# Shaping a minibinder against hydroxyacylglutathione hydrolase

The target is a hydroxyacylglutathione hydrolase (glyoxalase II) from Pseudomonadota, or possibly one domain of it. The binding site spans a loop, a stretch of loop and short strand, and a helix rich in hydrophobic side chains.

Target sequence: MIVEQIWTANNWRNFNYLVVCPETGEALAIDPLDHVKCLKKAQDNGWEITQILNTHEHGDHTGGNSAMMEATGAQLLAHENAKDRIPDIDVGLVAGDRIAVGRSVELEALDTPGHTMSHVCLLSHGETPALFCGDTLFNAGAGNCHNGGHPAELYETFATQLAKLPDQTRVYPGHDYWKNNLGNFR

Starting binder, 64 residues: SLKEEFEELLKRFEEAAEKYGPNSLAAFLLLNAIFKVIKKAFKKDPEEGRELLEELEKVIEKFQ

Co-folded model of the target and the binder:
Amino acid sequence: MIVEQIWTANNWRNFNYLVVCPETGEALAIDPLDHVKCLKKAQDNGWEITQILNTHEHGDHTGGNSAMMEATGAQLLAHENAKDRIPDIDVGLVAGDRIAVGRSVELEALDTPGHTMSHVCLLSHGETPALFCGDTLFNAGAGNCHNGGHPAELYETFATQLAKLPDQTRVYPGHDYWKNNLGNFR
Amino acid sequence: SLKEEFEELLKRFEEAAEKYGPNSLAAFLLLNAIFKVIKKAFKKDPEEGRELLEELEKVIEKFQ
Repeated sequence: MIVEQIWTANNWRNFNYLVVCPETGEALAIDPLDHVKCLKKAQDNGWEITQILNTHEHGDHTGGNSAMMEATGAQLLAHENAKDRIPDIDVGLVAGDRIAVGRSVELEALDTPGHTMSHVCLLSHGETPALFCGDTLFNAGAGNCHNGGHPAELYETFATQLAKLPDQTRVYPGHDYWKNNLGNFR
Repeated sequence: SLKEEFEELLKRFEEAAEKYGPNSLAAFLLLNAIFKVIKKAFKKDPEEGRELLEELEKVIEKFQ
């Protein structure tokens, strides 16, 4: 499994991701807000983006969807309960759904409410699991719940799901919030 | 004390980051716990909060 972390360098400090099958070159784009950088990275490596996933419905995650779908014809995947908030979902995800990328890559959908109530994380299993956690967990904090979220649900997600994953699990967050969380001190 | 709690968590973070990597789940969860202690220190005494934050930044730089 190839993971390409794409630094958007935007004001919200988003990371976009390509998850690639090394055998086929098929790719899943996760929250590809910067469609230009995501498309260029795929073209430069000979990868074909066949699927787009949104971790949740906020605009700084969904904002590249129309351009990505027009350029690639990729299917759009998101939480099944996000259909009223994210246009053109082809596949509504529920907990435990498996997402295949090419021949050798499989991800499990985790239903991870808290930051928003229609939030999905993706988990790759193996010796070193990978967690694509959107805005649930960052390198210097946890996602706030001020825009469609619930703090009690976020706590439950941490306690029952994330804290139980193997310690070595590699974490791929939706943002680099190190500077933003430091700014909250003053 | 907040400083004692911080130092214990920071030691555990360094150990987890060395063992599993700085981007591991264990390291991320410990970093979040450290951040909560720093928030409490800033609320009690901003100078103490700043000192703990500077110490954390030095440790994180070792893993960049």

All structures and outcomes here are computed, and none has been tested in the laboratory.

Residues numbered above 100 belong to the target, and the rest to the binder. Each mutant is built on the current lead, initially the starting design, and compared with it.

## The ends of helix 2

The first mutant combines A26→K and K39→A. A26 lies against D167, sharing a backbone hydrogen bond with it, and K39 rests on F185. The prediction hardly moves, so the lead stays. Both replacements keep these contacts, while L29, N32 and F35 add others along the L137–A140 loop. Lysine forms no salt bridge with D167, suggesting that position 26 works mainly through its backbone.

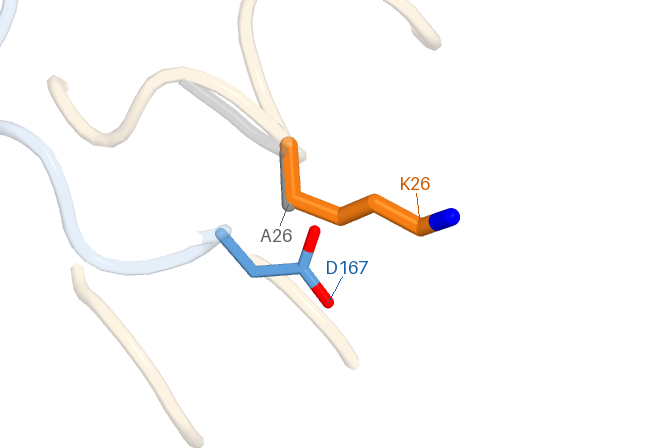
A26→K beside target D167, with the old side chain gray, the new one orange and target residues blue. In every panel, a dashed line is a polar contact in that particular model; the discussion ignores those that don't recur across predictions.

Next come N23→M, F28→E and E57→T. N23, in the loop before helix 2, touches R170 and pairs backbones with V171. F28 sits on L137, V171 and P173, and E57, in helix 3, grazes L182. The result is a large predicted loss. M23 keeps its contacts and adds P173, and T57 remains peripheral. E28 hydrogen-bonds to the N139 backbone but leaves L137 and P173. Putting a charge on this hydrophobic patch is the likeliest cost.

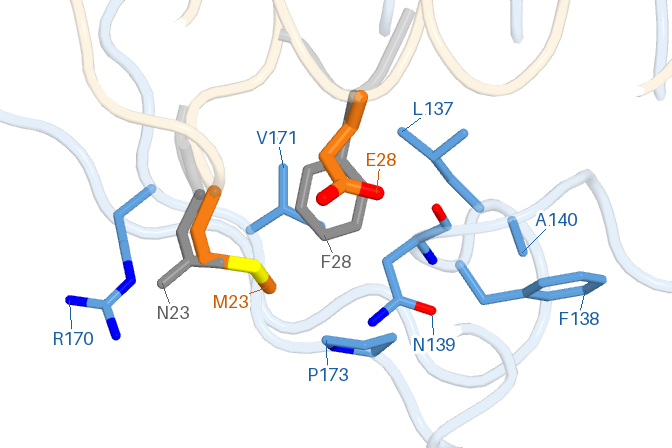
F28→E and N23→M near target L137, N139, R170, V171 and P173.

## Helix 3 and the backbone pairing

K36→Q, E54→D and I60→W are tried together. Neither K36 nor E54 has a steady target contact, while I60 leans on W178. This mutant brings a predicted gain and becomes the current lead. Q36 still has no partner, but D54 forms a salt bridge with R186, and W60 sets a broad ring against W178. N32 also bonds to the F138 backbone, and F35 trades N181 for A140. The charge pair and the aromatic contact could each explain the gain.

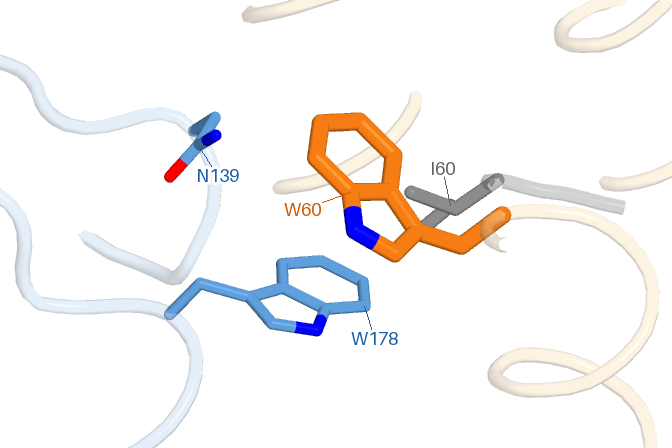
I60→W beside target N139 and W178.

The following mutant carries N23→D, L25→I and D54→N. N23 lies along R170 and V171, and D54 pairs with R186. L25 nestles among L165, T169 and V171, with backbone bonds to D167 and T169. No real change is predicted, and the swaps are dropped. D23 gains a salt bridge with R170, while N54 keeps only a hydrogen bond to R186. I25 reaches L162 but loses the backbone bond to D167, and F28 slips off P173. These trades may simply cancel.

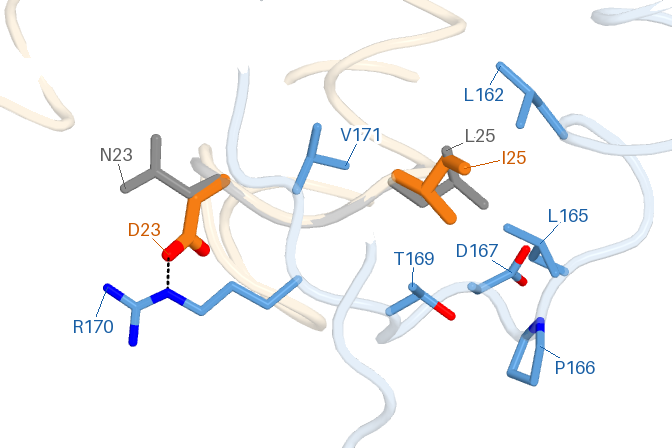
L25→I and N23→D among target L162, L165, D167, T169, R170 and V171.

## Around target V171

F28→M is paired with K39→A. In the current lead, F28 covers L137, F138, N139, V171 and P173, and K39 touches F185. A predicted loss follows. A39 still meets F185, but M28 misses P173, and both F35 and E57 come away from L182. Since K39→A appeared earlier in a neutral mutant, suspicion falls on methionine, whose flexible chain probably covers this patch less well than a ring.

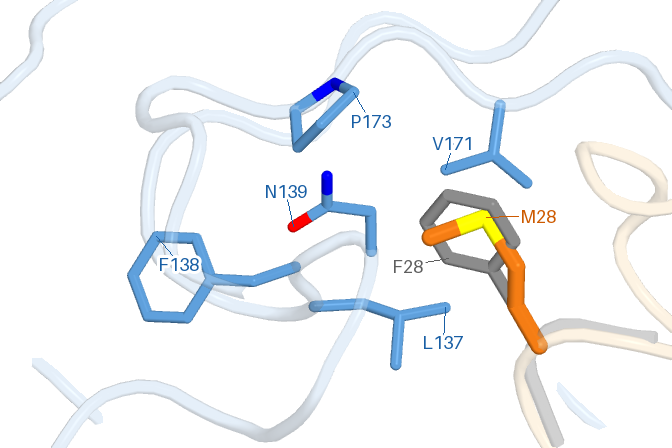
F28→M against target L137, F138, N139, V171 and P173.

Another mutant makes L25→E, L31→V and D54→A. L25 occupies the L165–V171 pocket, L31 touches N139 and W178, and D54 holds R186. The predicted loss is large, and the model cannot place the binder reliably, so there are no new contacts to read. Burying a carboxylate in the leucine's pocket would be costly, though shortening L31 and removing the salt bridge may also contribute.

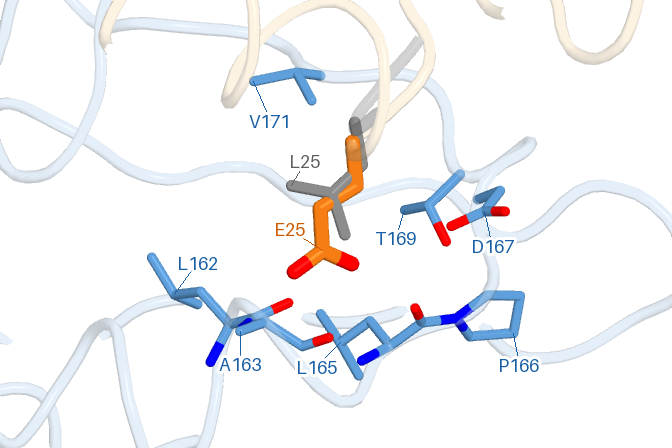
L25→E, overlaid on the lead's pose, near target L162, L165, T169 and V171.

N23→L and S24→W alter the binder's loop, accompanied by E57→I. N23 meets R170 and V171, S24 touches Q168, and E57 now lies on L182 and forms a salt bridge with R186. This too gives a large predicted loss, with the binder's position left uncertain. Bulky hydrophobic groups might distort the turn that presents the binder's backbone to the target, and isoleucine cannot pair with arginine, but these effects cannot be separated.

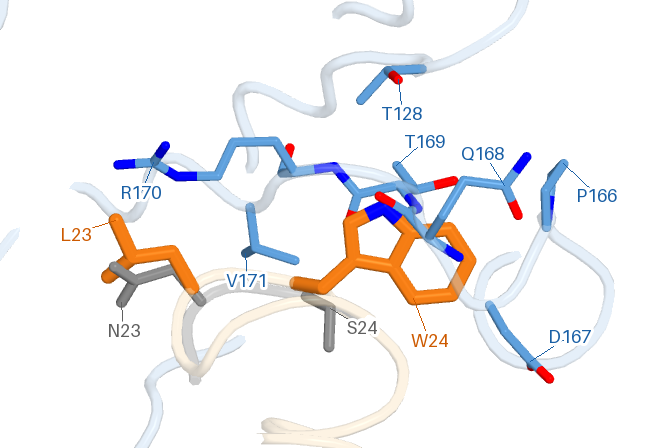
S24→W and N23→L, overlaid on the lead's pose, near target D167, Q168, R170 and V171.

## Around target N139

F28→W, L31→F and D54→M each bring in a larger side chain. F28 spans the patch from L137 to P173, L31 sits between N139 and W178, and D54 pairs with R186. The model predicts a large loss. F31 keeps the same neighbors, but W28 loses F138 and M54 has no steady contact. Elsewhere, N23 leaves R170, and F35 leaves W178 and L182. The bigger rings may prop helix 2 away from the surface, compounding the missing salt bridge.

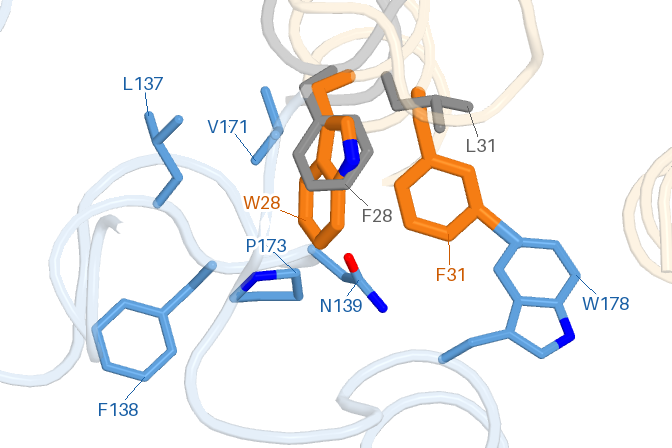
F28→W and L31→F near target L137, F138, N139, V171, P173 and W178.

Further along helix 2 come N32→T and F42→W. N32 touches G141 and hydrogen-bonds to the backbones of F138 and A142, while F42 rests on F185. In the prediction the two designs are about level, so the lead is retained. T32 keeps only the G141 contact, and W42 extends to R186. Either the asparagine's bonds are dispensable or the larger ring makes up for them.

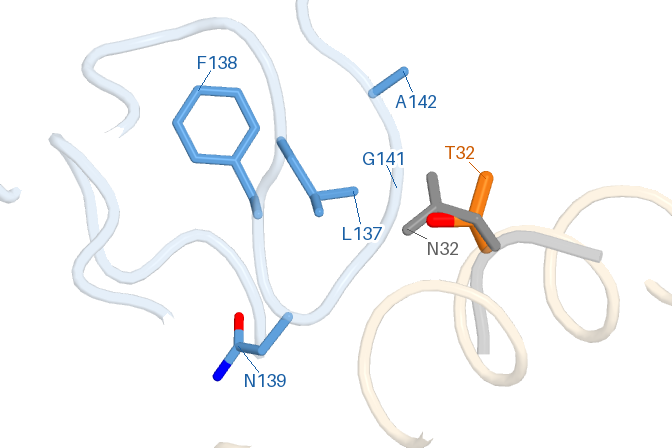
N32→T beside target F138, G141 and A142.

A26→L and W60→Y act on separate helices. A26 sits against D167, bonded through its backbone, and W60 lies on W178. Here there is a predicted gain, and both swaps enter the current lead. L26 keeps the alanine's contacts. Y60 stays on W178 and adds a hydrogen bond to N139, although L31 loses W178 and F35 loses L182. Tyrosine plausibly suits a spot that offers both a ring and a polar partner, but L26 may share the credit.

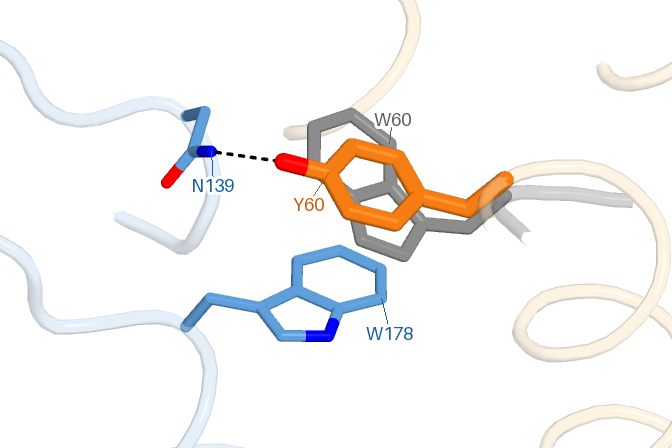
W60→Y beside target N139 and W178.

F28→M returns, now with Y60→V. F28 covers its usual patch, and Y60 links W178 with N139. The pair yields a predicted loss. M28 reaches Y177 but gives up F138, N139 and P173, while V60 touches only W178. L31 shifts from N139 to W178, and N32 loses its bond to F138. Both swaps appear to loosen the hold on the loop around N139.

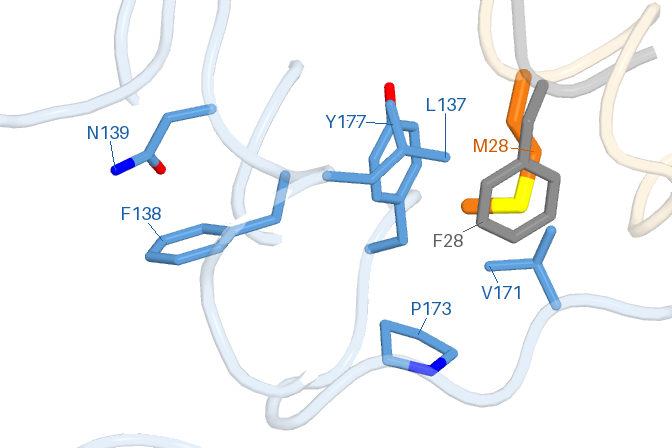
F28→M among target L137, F138, N139, V171, P173 and Y177.

## The L137 patch and the F185 helix

The next mutant joins F28→Y, F42→V and L53→A. F28 lies across L137–N139, V171 and P173. F42 touches F185, and L53 touches L182, F185 and R186. A predicted gain makes this the current lead. Y28 keeps all the phenylalanine's neighbors, while V42 and A53 touch only F185. L31 regains W178, N32 bonds to the A142 backbone, and F35 reaches N181. Less bulk near F185 may let the helices settle more closely, but no swap is isolated, and the contacts show no role for the new hydroxyl.

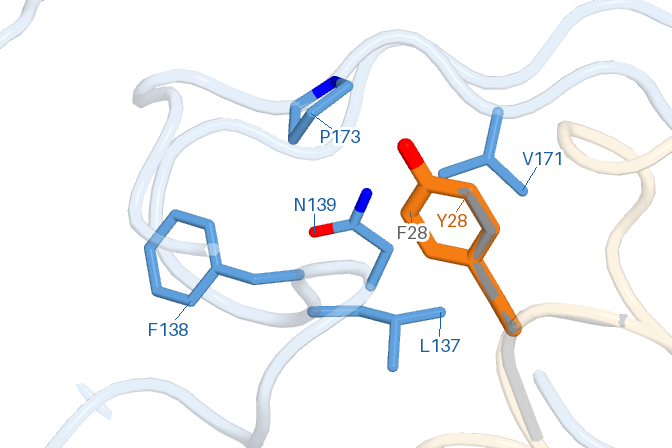
F28→Y against target L137, F138, N139, V171 and P173.

Y20→W, K39→T and D54→E probe the rim. Y20, in helix 1, lies on D167 and Q168, K39 on F185, and D54 pairs with R186. Together they produce a predicted loss. W20 keeps the same partners, T39 only brushes F185, and E54 has no steady contact. Glutamate also lacked this salt bridge in the starting design, so reach and geometry seem to matter as well as charge.

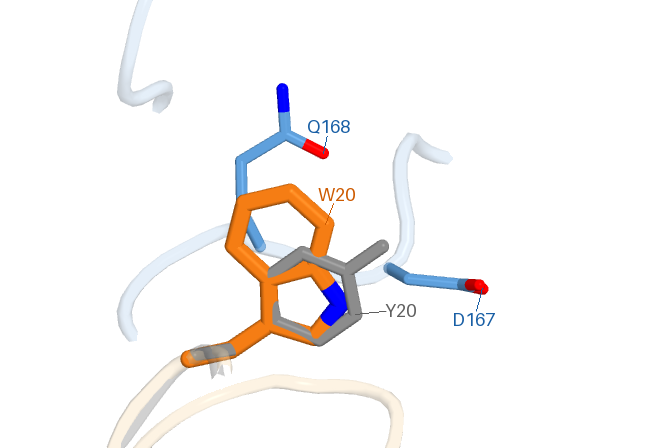
Y20→W beside target D167 and Q168.

Y28→Q comes with R50→Y. Y28 fills the patch between L137 and P173, and R50, in helix 3, lies against R186. The outcome is a large predicted loss. Y50 keeps R186 and adds F185, but Q28 drops F138 and P173. L31 also loses N139, and N32 its bonds to F138 and A142. Removing the ring probably unseats the neighboring stretch of helix 2.

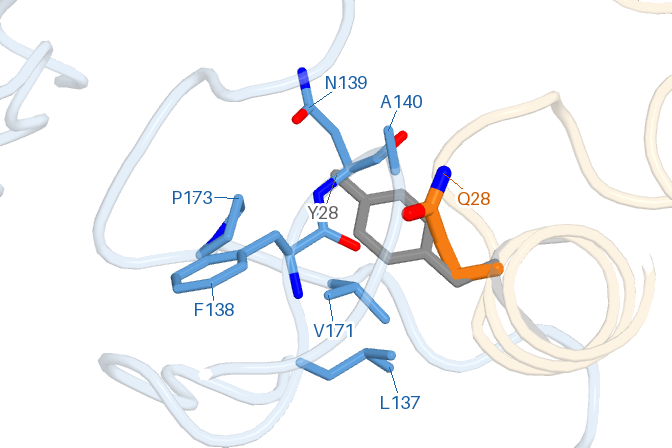
Y28→Q near target L137, F138, N139, V171 and P173.

N32→S and F35→L shrink the middle of helix 2. N32 bonds to the backbones of F138, G141 and A142, while F35 contacts A140, W178, N181, L182 and F185. A large predicted loss results. S32 merely skims G141 and A142, and L35 retains only A140 and F185. Because threonine at 32 also gave up hydrogen bonds in a neutral mutant, the missing phenylalanine ring is the stronger suspect.

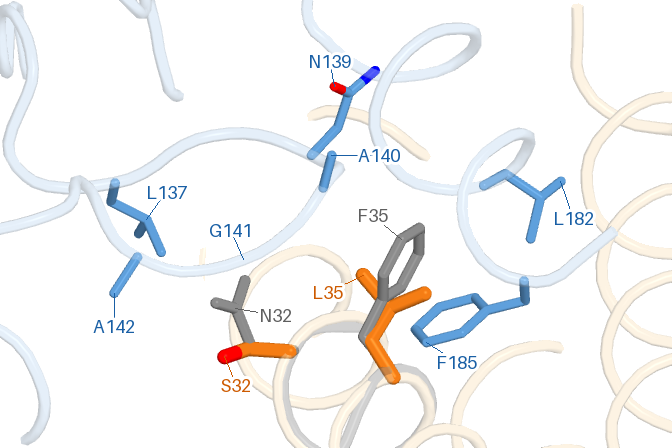
F35→L and N32→S near target A140, G141, A142, L182 and F185.

## The whole interface

The best design is the lead that acquired Y28, V42 and A53. It carries A26→L, F28→Y, K36→Q, F42→V, L53→A, E54→D and I60→Y, and shows a large predicted gain over the start, with a confidently modelled interface.

Final sequence: SLKEEFEELLKRFEEAAEKYGPNSLLAYLLLNAIFQVIKKAVKKDPEEGRELADELEKVYEKFQ

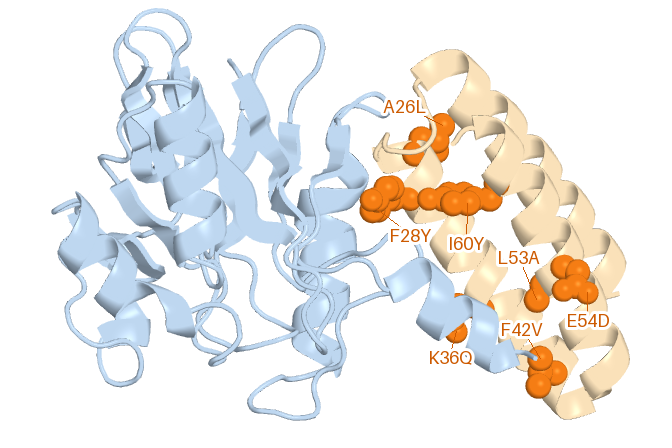
The final complex, with the target pale blue, the binder pale orange and side chains that differ from the start shown as orange spheres.

Since every mutant combines swaps, the preferences at single positions are inferences. The predictions favor a hydrophobic core along helix 2: leucine or isoleucine at 25 in the L165–V171 pocket, phenylalanine or tyrosine at 28 over L137 and P173, leucine at 31, and phenylalanine at 35 against the W178–F185 helix. Around this core, they favor small polar residues at 23 and 24, intact backbone pairing with D167, T169 and V171, and asparagine or threonine at 32.

On helix 3, the predictions favor D54 and E57 facing R186, and tyrosine at 60 between W178 and N139. Positions 26 and 42 tolerate varied side chains, and alanine suffices at 53. The changes to avoid are those that accompany predicted losses: charge at 25, a nonaromatic or oversized residue at 28, bulky hydrophobic groups in the binder's loop, a smaller side chain at 35, and anything at 54 or 57 that lets go of R186.